An arginine projects from a helix on the surface of archaeal peptidyl-tRNA hydrolase, with leucines and lysines around it. This enzyme is the target, and the binder is a helical miniprotein of 93 residues. Every structure and binding outcome here is predicted by computer, and none is measured.

Target sequence: MSELKQVILVNMELGMSRGKIAAQVAHAAVEASLLSINRKEFSEWRKRGMKKIVLKCPDLKILLETHREAKREKLITYLVTDAGRTEIPSGSKTALAIGPDTPIKIDKVTKDFKFL

Starting binder: MSPQQRSMEELFDELERLAETEEERREVRVLRAAFRRWMGGGGAPPTEEEAEVVREMARRVGIEVDEDNLLEEAALLAFDLHDELEERARAAQ

Computed backbone of the complex, before any changes:
């Protein structure tokens, strides 16, 4: 069986610090995992070491196009909003988690992004 | 206003300049309103007009819309519409 993975795209347009990126990636990973909790892919992924790949996404357009593509492939997704509790009401979309799932499905959507 | 929101507002301003018909101008105004509602967070539902415009535009470009994410689709449709209107403007040269 192919090594299952969770992929997290980070919106580089926002210029987040390393610490902020780490927090947003953690948020994305938790929420996508909670959405996956009852799936066979989640159970197998967890047993096999919970591989995560973090990739650079250049801007909102690409982030949302990728989100739409992932949903069309029936992948679990979570789009992170940073500003849900900040002093500014508008929320930046900071990261997108996809999976965990098989490389065949995930790579269809994520193969063209570079590692963070 | 976040840099992301500012960038999208600039996109909508350009769409208003590229629009040639009253229907296109209405679509741009409605997509902008839907985008602003989406950026407001909290899972606010689209208005009936926003949902109507998003569904019609998605159907026109052959995209199967996610009924649970109509407001997010408005942002994507703005990008799609921009590509379409830019192509039209270039072809008219």
């Amino acid at each position: 069986m192919s090594e299952l993975k969770q992929v997290i795209l980070v919106n580089m347009e926002l210029g987040m610090s390393r610490g902020k990126i780490a927090a947003q990636v953690a948020h994305a990973a938790v929420e996508a995992s909670l959405l996956s909790i009852n799936r066979k892919e989640f159970s197998e992924w967890r047993k096999r070491g919970m591989k995560k790949i973090v990739l650079k996404c250049p801007d909102l357009k690409i982030l949302l196009e990728t989100h739409r593509e992932a949903k069309r492939e029936k992948l679990i997704t979570y789009l992170v909003t940073d500003a849900g509790r900040t002093e500014i009401p508008s929320g930046s979309k900071t990261a997108l988690a996809i999976g965990p799932d098989t490389p065949i499905k995930i790579d269809k959507v994520t193969k063209d992004f570079k590692f963070l | 206003m976040s840099p992301q929101q500012r960038s999208m507002e600039e996109l909508f301003d350009e769409l208003e300049r590229l629009a040639e018909t009253e229907e296109e101008r209405r679509e741009v105004r409605v997509l902008r309103a839907a985008f602003r509602r989406w950026m407001g967070g909290g899972g606010a539902p689209p208005t009936e007009e926003e949902a109507e415009v998003v569904r019609e535009m998605a159907r026109r470009v052959g995209i199967e819309v996610d009924e649970d994410n109509l407001l997010e689709e408005a942002a994507l449709l703005a990008f799609d519409l921009h590509d379409e209107l830019e192509e039209r403007a270039r072809a008219a040269q």

In the starting model, the binder's fourth helix lies along the target helix bearing K61, L64 and that arginine, R68. Its first and second helices reach target L60 and K93. Each candidate is compared with the current lead, the best design so far.

What does V to I at position 65, in a binder loop, do?

Result: Predicted binding is about the same, and the starting design stays the lead. Neither side chain holds on to the target. Nearby, binder I63 leaves target R68 while binder E64 gains a backbone hydrogen bond to target R72.

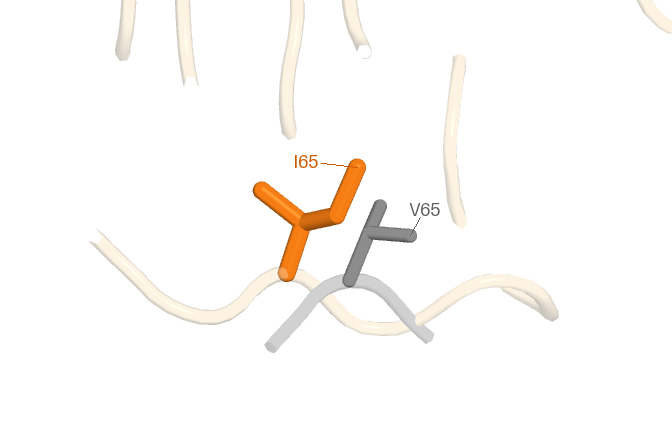
V to I at position 65, with no target residue near enough to draw; close-ups show old side chains gray, new ones orange and target residues blue. The close-ups each come from a single predicted structure, whose polar contacts are dashed; the text follows the consensus of the predictions, so the two can differ.

What follows from L to V at position 11 in the first helix, P to R at loop position 45, and F to L at position 79 in the fourth helix?

Result: The modelled interface improves, and all three swaps carry forward. Binder V11 now rests against target K61, while position 45 still has no steady partner. Binder F79 met only target K61, but leucine also reaches L64 and E65. Its more flexible side chain may fit this helix better, though no swap can be credited alone.

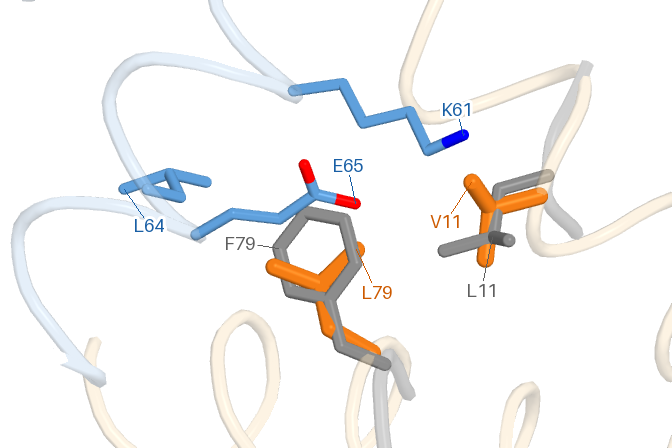
F to L at position 79 and L to V at position 11, with target K61, L64 and E65, the old binder overlaid on the new pose.

How does Q to E at position 4, early in the first helix, fare?

Result: Predicted affinity rises, making this the current lead. The glutamine lay against target E13, L14, L60 and S92 and hydrogen-bonded to the K93 backbone. Glutamate keeps only L14, so the contacts do not explain the gain. A negative charge near the start of a helix can stabilize it, which may contribute.

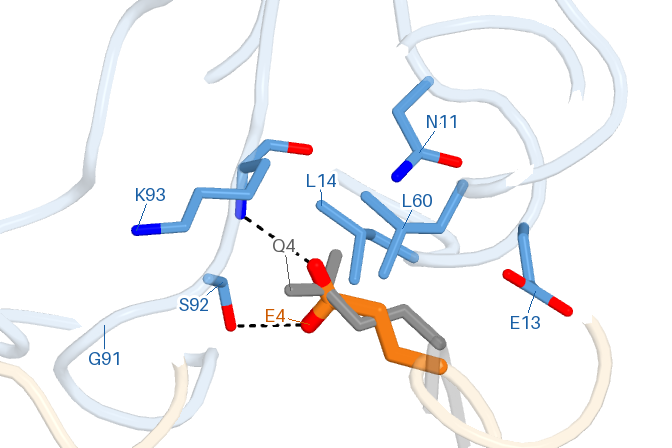
Q to E at position 4, with target residues including E13, L14, L60, S92 and K93.

What about G to P at position 42, in a loop?

Result: The prediction hardly moves, and the swap is set aside. Glycine had no lasting contact, and proline only grazes target T81, D82, S90 and G91. The loop apparently tolerates a stiffer residue.

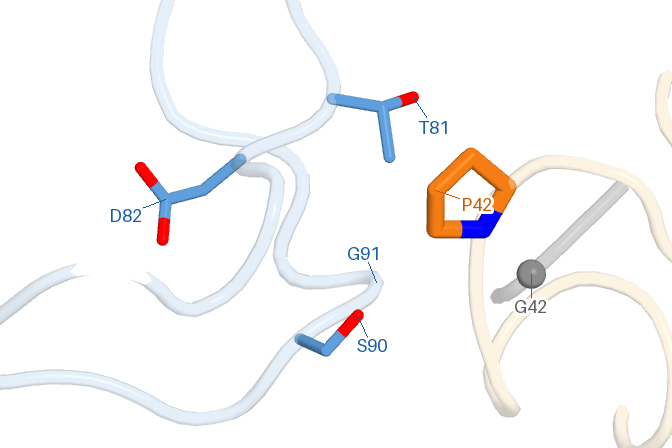
G to P at position 42, with target T81, D82, S90 and G91.

What happens with L to K at position 76, in the fourth helix?

Result: Predicted binding is far weaker, so the lead stands. The leucine nestled among target L64, H67, R68 and K71; with lysine, the binder cannot be placed reliably. The likely cost is putting a charge where a hydrophobic side chain covered L64 and the carbon stems of its basic neighbors.

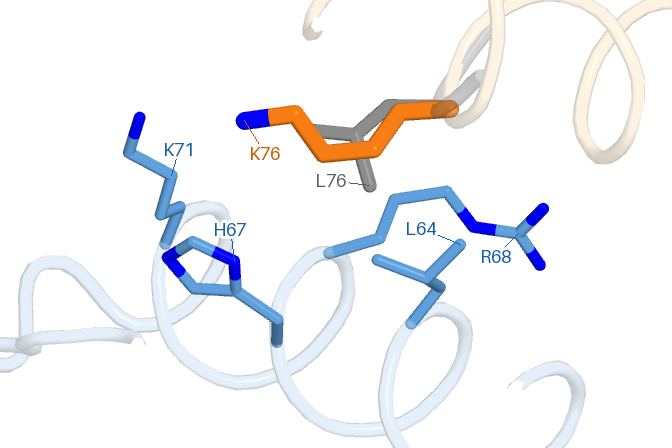
L to K at position 76, with target L64, H67, R68 and K71.

Does P to V at loop position 46 matter?

Result: Expected affinity is essentially unchanged, and proline stays. Neither residue engages the target, so the added hydrophobic branch has no partner there.

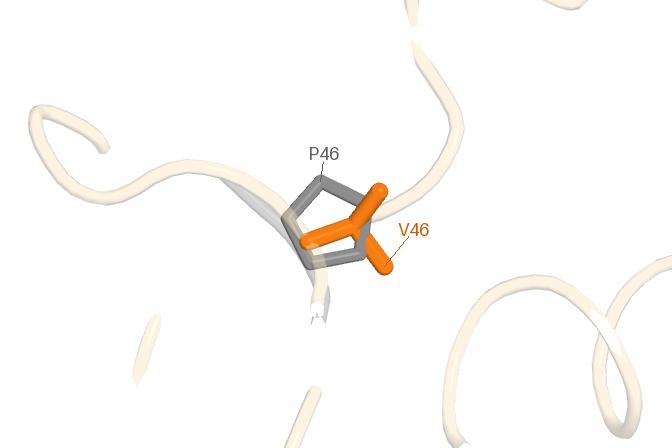
P to V at position 46, with no target residue close enough to show.

What is the effect of D to P at position 80, in the fourth helix?

Result: The modelled interface deteriorates sharply, and the swap is dropped. Aspartate formed salt bridges with target R68 and R72, whereas proline merely leans on R68. Proline also lacks the backbone NH that a helix uses for hydrogen bonding, so both lost charge pairing and distortion may be responsible.

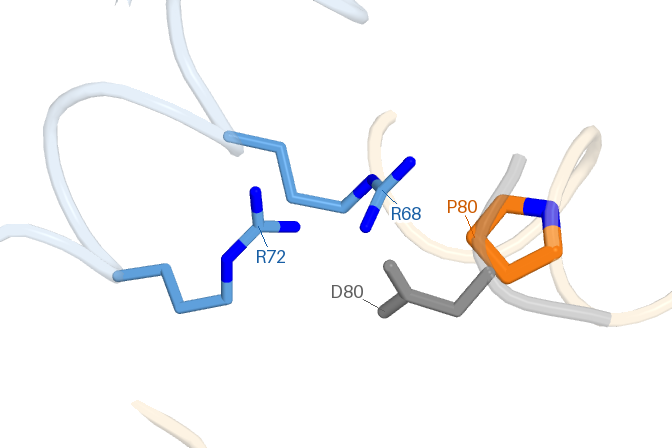
D to P at position 80, with target R68 and R72.

How does E to I at position 4 compare?

Result: Predicted affinity falls, and glutamate is kept. Although hydrophobic, isoleucine fails to keep the contact with target L14. Farther away, binder E72 loses its salt bridge to target K71. Branching next to the backbone may suit this helix end poorly.

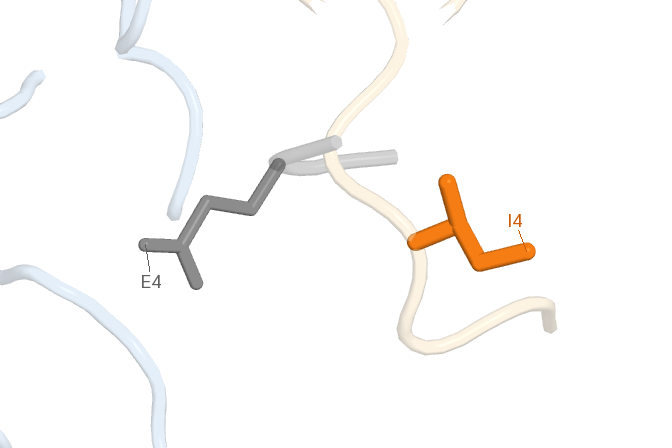
E to I at position 4, with the old binder overlaid on the new pose and no target residue in range.

What comes of P to N at position 3, at the start of the first helix?

Result: There is no clear change in predicted binding, and the lead is retained. Both residues only skim target E13, suggesting that this position lies at the rim of the interface.

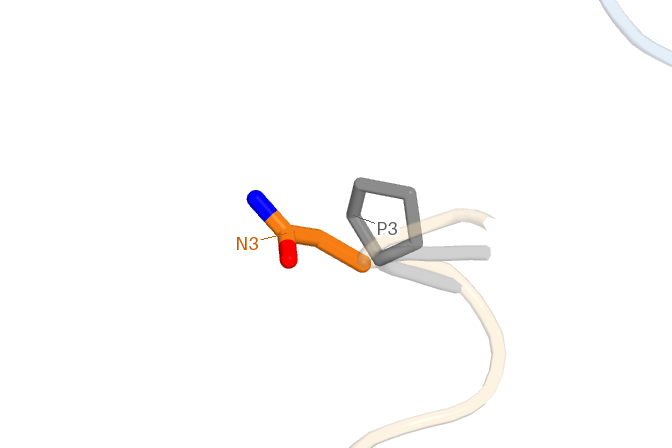
P to N at position 3, with no target residue near enough to appear.

And E to A at position 4?

Result: Predicted affinity holds about level, so glutamate remains. Where it packed against target L14, alanine just brushes E13, L14 and L60. Neither the charge nor that packing seems essential, perhaps because alanine also sits comfortably in a helix.

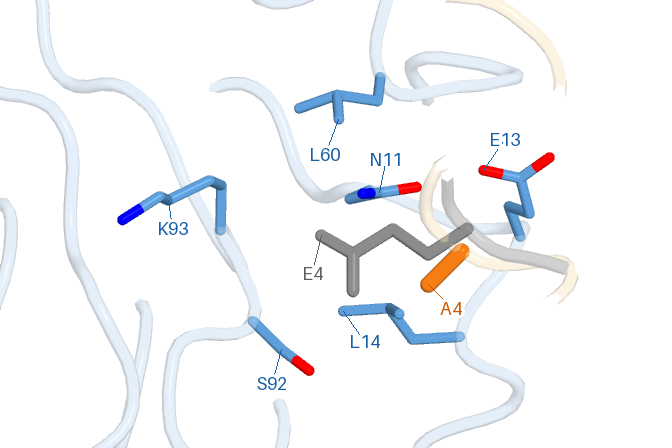
E to A at position 4, with target residues including E13, L14 and L60.

What do S to K at position 7 in the first helix, L to D at position 79 and D to S at position 80 do together?

Result: The combination is expected to reduce affinity greatly and is discarded. No dependable pose emerges. In the lead, binder S7 touches target D59 and hydrogen-bonds to the K61 backbone, binder L79 lies on target K61, L64 and E65, and binder D80 pairs with target R68 and R72. Aspartate at position 79 might repel target E65, and serine cannot form salt bridges, but the effects cannot be separated.

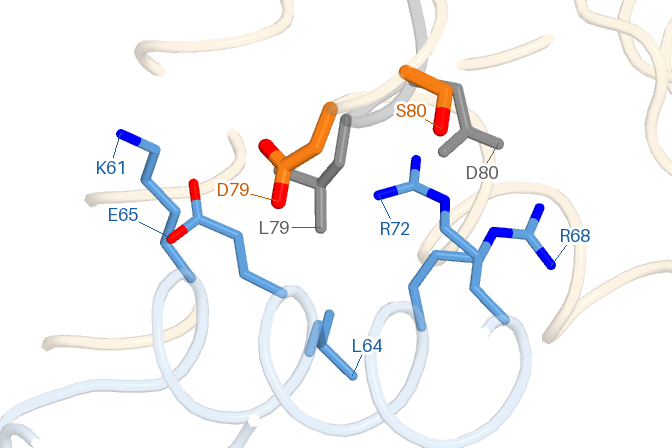
L to D at position 79 and D to S at position 80, overlaid on the lead's pose, with target K61, L64, E65, R68 and R72.

What about M to Q at position 39 in the second helix, I to V at loop position 63, and L to E at position 76?

Result: Predicted binding is much weaker, and none of these is kept. Binder M39 packed against target L60 and K93, whereas glutamine only grazes L60 and a nearby loop. Binder V63 loses the isoleucine's contact with target R68. Binder E76 gains a hydrogen bond to target H67 and a salt bridge to K71, but no longer covers L64. Blame cannot be assigned, though this and the lysine candidate both fit a preference for hydrophobic packing at position 76.

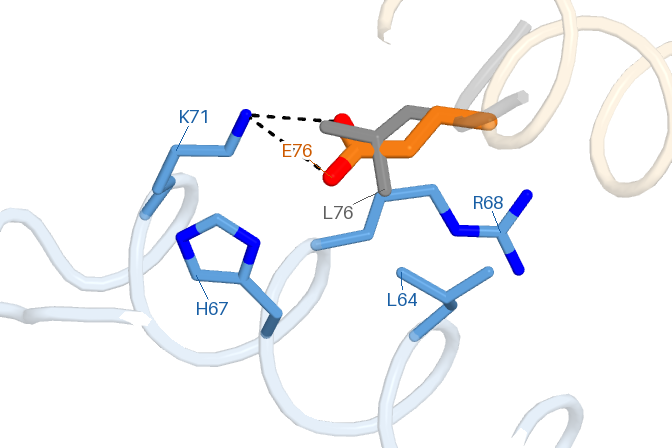
L to E at position 76, with target L64, H67, R68 and K71.

What does I to T at position 63 do?

Result: The modelled interface is about as good as before, and isoleucine stays. Threonine gives up the contact with target R68. That arginine also loses binder E73 and L76 but picks up binder L79 and D83, an exchange of partners that may compensate.

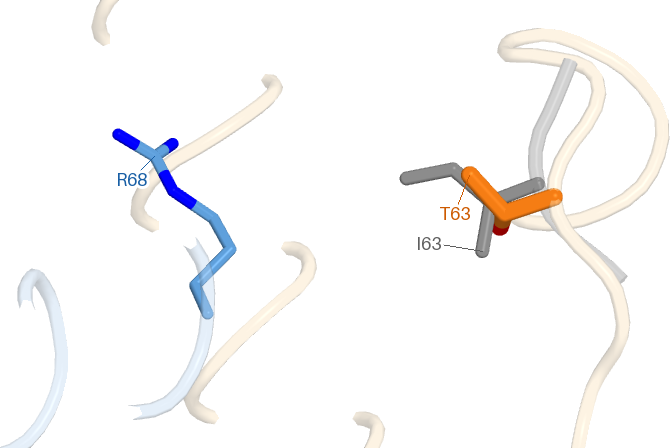
I to T at position 63, with target R68.

How does M to I at position 8, in the first helix, fare?

Result: This swap is expected to reduce affinity and is not adopted. Both side chains meet target L60, K61 and L64, but binder S7 and V11 lose their hold on K61. Unbranched methionine may let the helix settle in a way that isoleucine prevents.

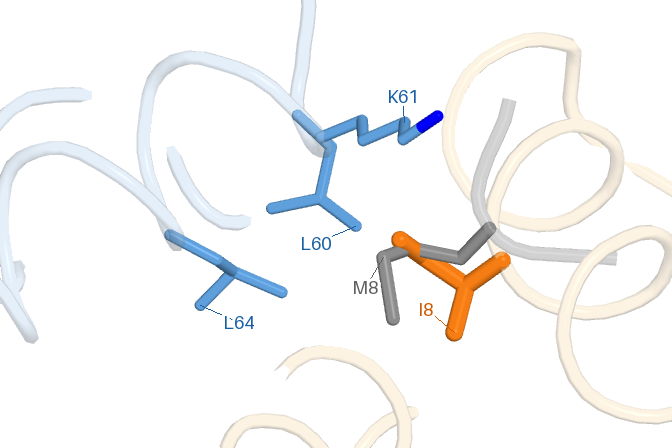
M to I at position 8, with target L60, K61 and L64.

What follows from M to F at position 8, with E to Q at position 73 and L to W at position 79 in the fourth helix?

Result: Predicted affinity falls steeply, leaving the lead in place. Binder F8 keeps methionine's partners, yet binder S7 and V11 again lose their contacts. Neutral binder Q73 forfeits the salt bridge to target R68, and binder W79 meets target K61 but not L64 or E65. The rings may be too bulky, although no single swap is isolated.

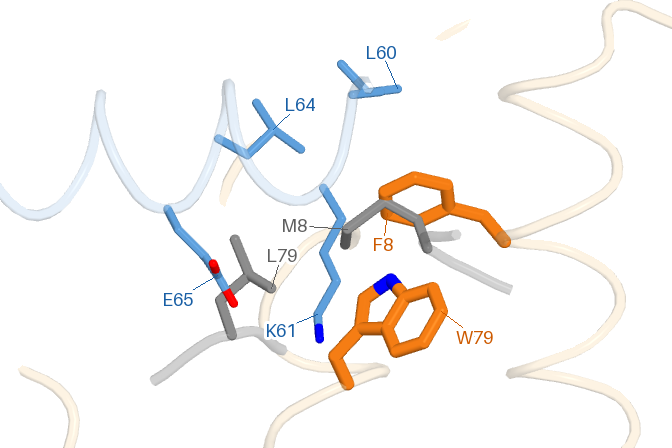
M to F at position 8 and L to W at position 79, with target L60, K61, L64 and E65.

Does S to T at position 7 make a difference?

Result: The modelled interface deteriorates, so serine stays. Threonine touches target K61 but loses both the hydrogen bond to its backbone and the contact with D59. The extra methyl group probably crowds a spot suited to a small hydroxyl side chain.

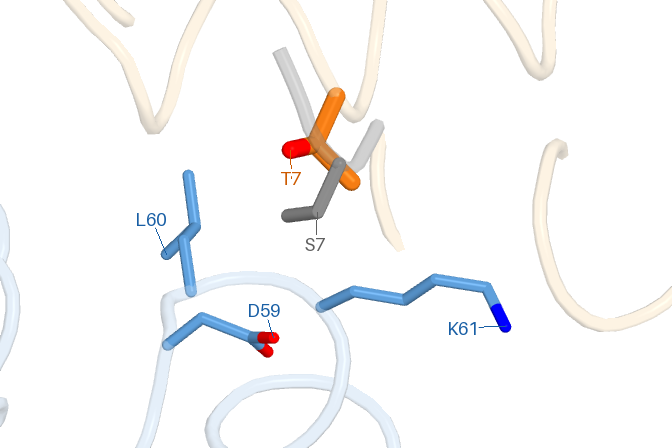
S to T at position 7, with target D59, L60 and K61.

What happens with P to K at position 3?

Result: Predicted binding is much the same, and proline is retained. Despite its opposite charge, lysine makes only the same glancing contact with target E13, without a salt bridge.

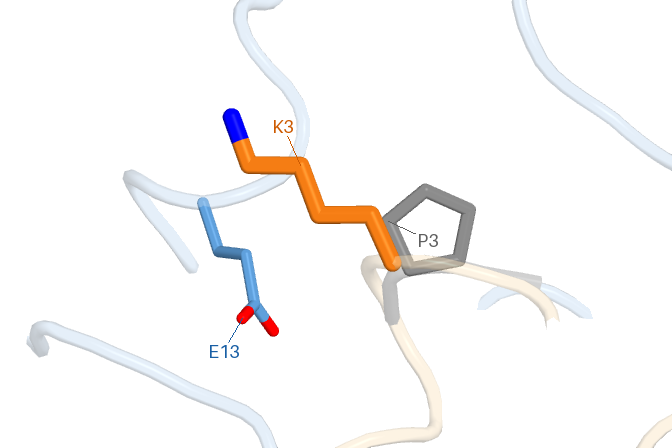
P to K at position 3, with target E13.

What about V to L at position 61, in the binder's third helix?

Result: Predicted binding is stronger, and this candidate becomes the lead. Neither residue has a steady target partner, so contacts offer no explanation. Leucine favors helices more than valine does and may steady the binder's own fold.

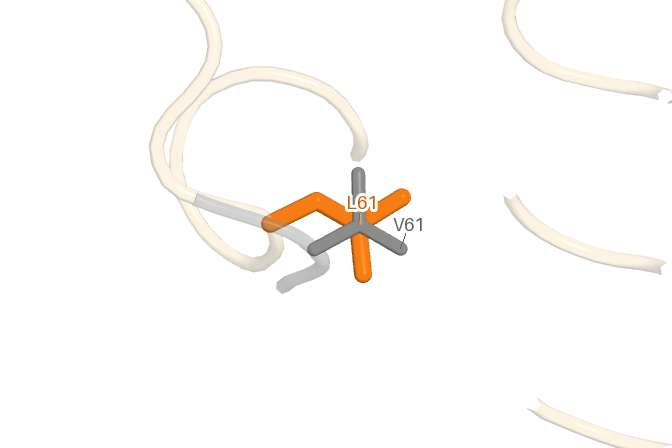
V to L at position 61, with no target residue within drawing range.

That candidate is the best overall, with a confidently modelled interface and far stronger predicted binding than the start. It carries Q to E at position 4, L to V at position 11, P to R at position 45, V to L at position 61 and F to L at position 79.

Final binder: MSPEQRSMEEVFDELERLAETEEERREVRVLRAAFRRWMGGGGARPTEEEAEVVREMARRLGIEVDEDNLLEEAALLALDLHDELEERARAAQ

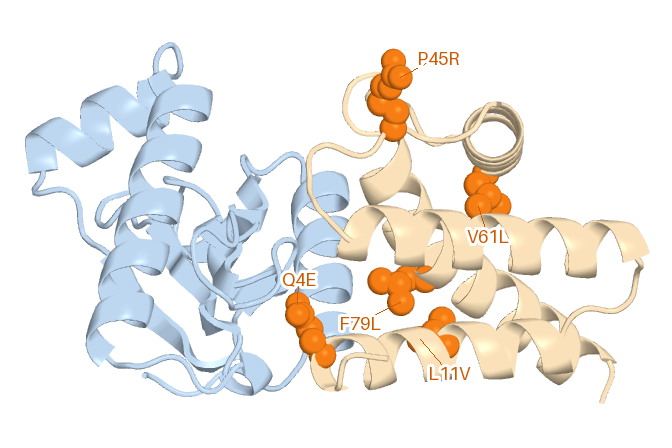
The whole final complex, with the target pale blue, the binder pale orange and side chains that differ from the start as orange spheres.

The predictions favor a binder that covers target L60 and L64 with hydrophobic side chains and offers acids to the neighboring arginines. Binder M8, L76 and L79 surround target L64, while binder F35, W38 and M39 extend the cover toward target L60 and K93. Binder D80 pairs with target R68 and R72, and binder E73 also pairs with R68. The first helix does best with a small hydroxyl at position 7 for the target K61 backbone, flexible methionine at position 8, and glutamate or alanine at position 4.

The models disfavor isoleucine at binder positions 4 and 8, threonine at 7, lysine at 76 and proline at 80. Glutamate at 76, aspartate or tryptophan at 79 and phenylalanine at 8 are also suspect, though they appear only in combinations. Binder positions 3, 42, 46 and 65 tolerate the swaps tried, while position 61 suggests that a residue away from the target can still raise predicted affinity.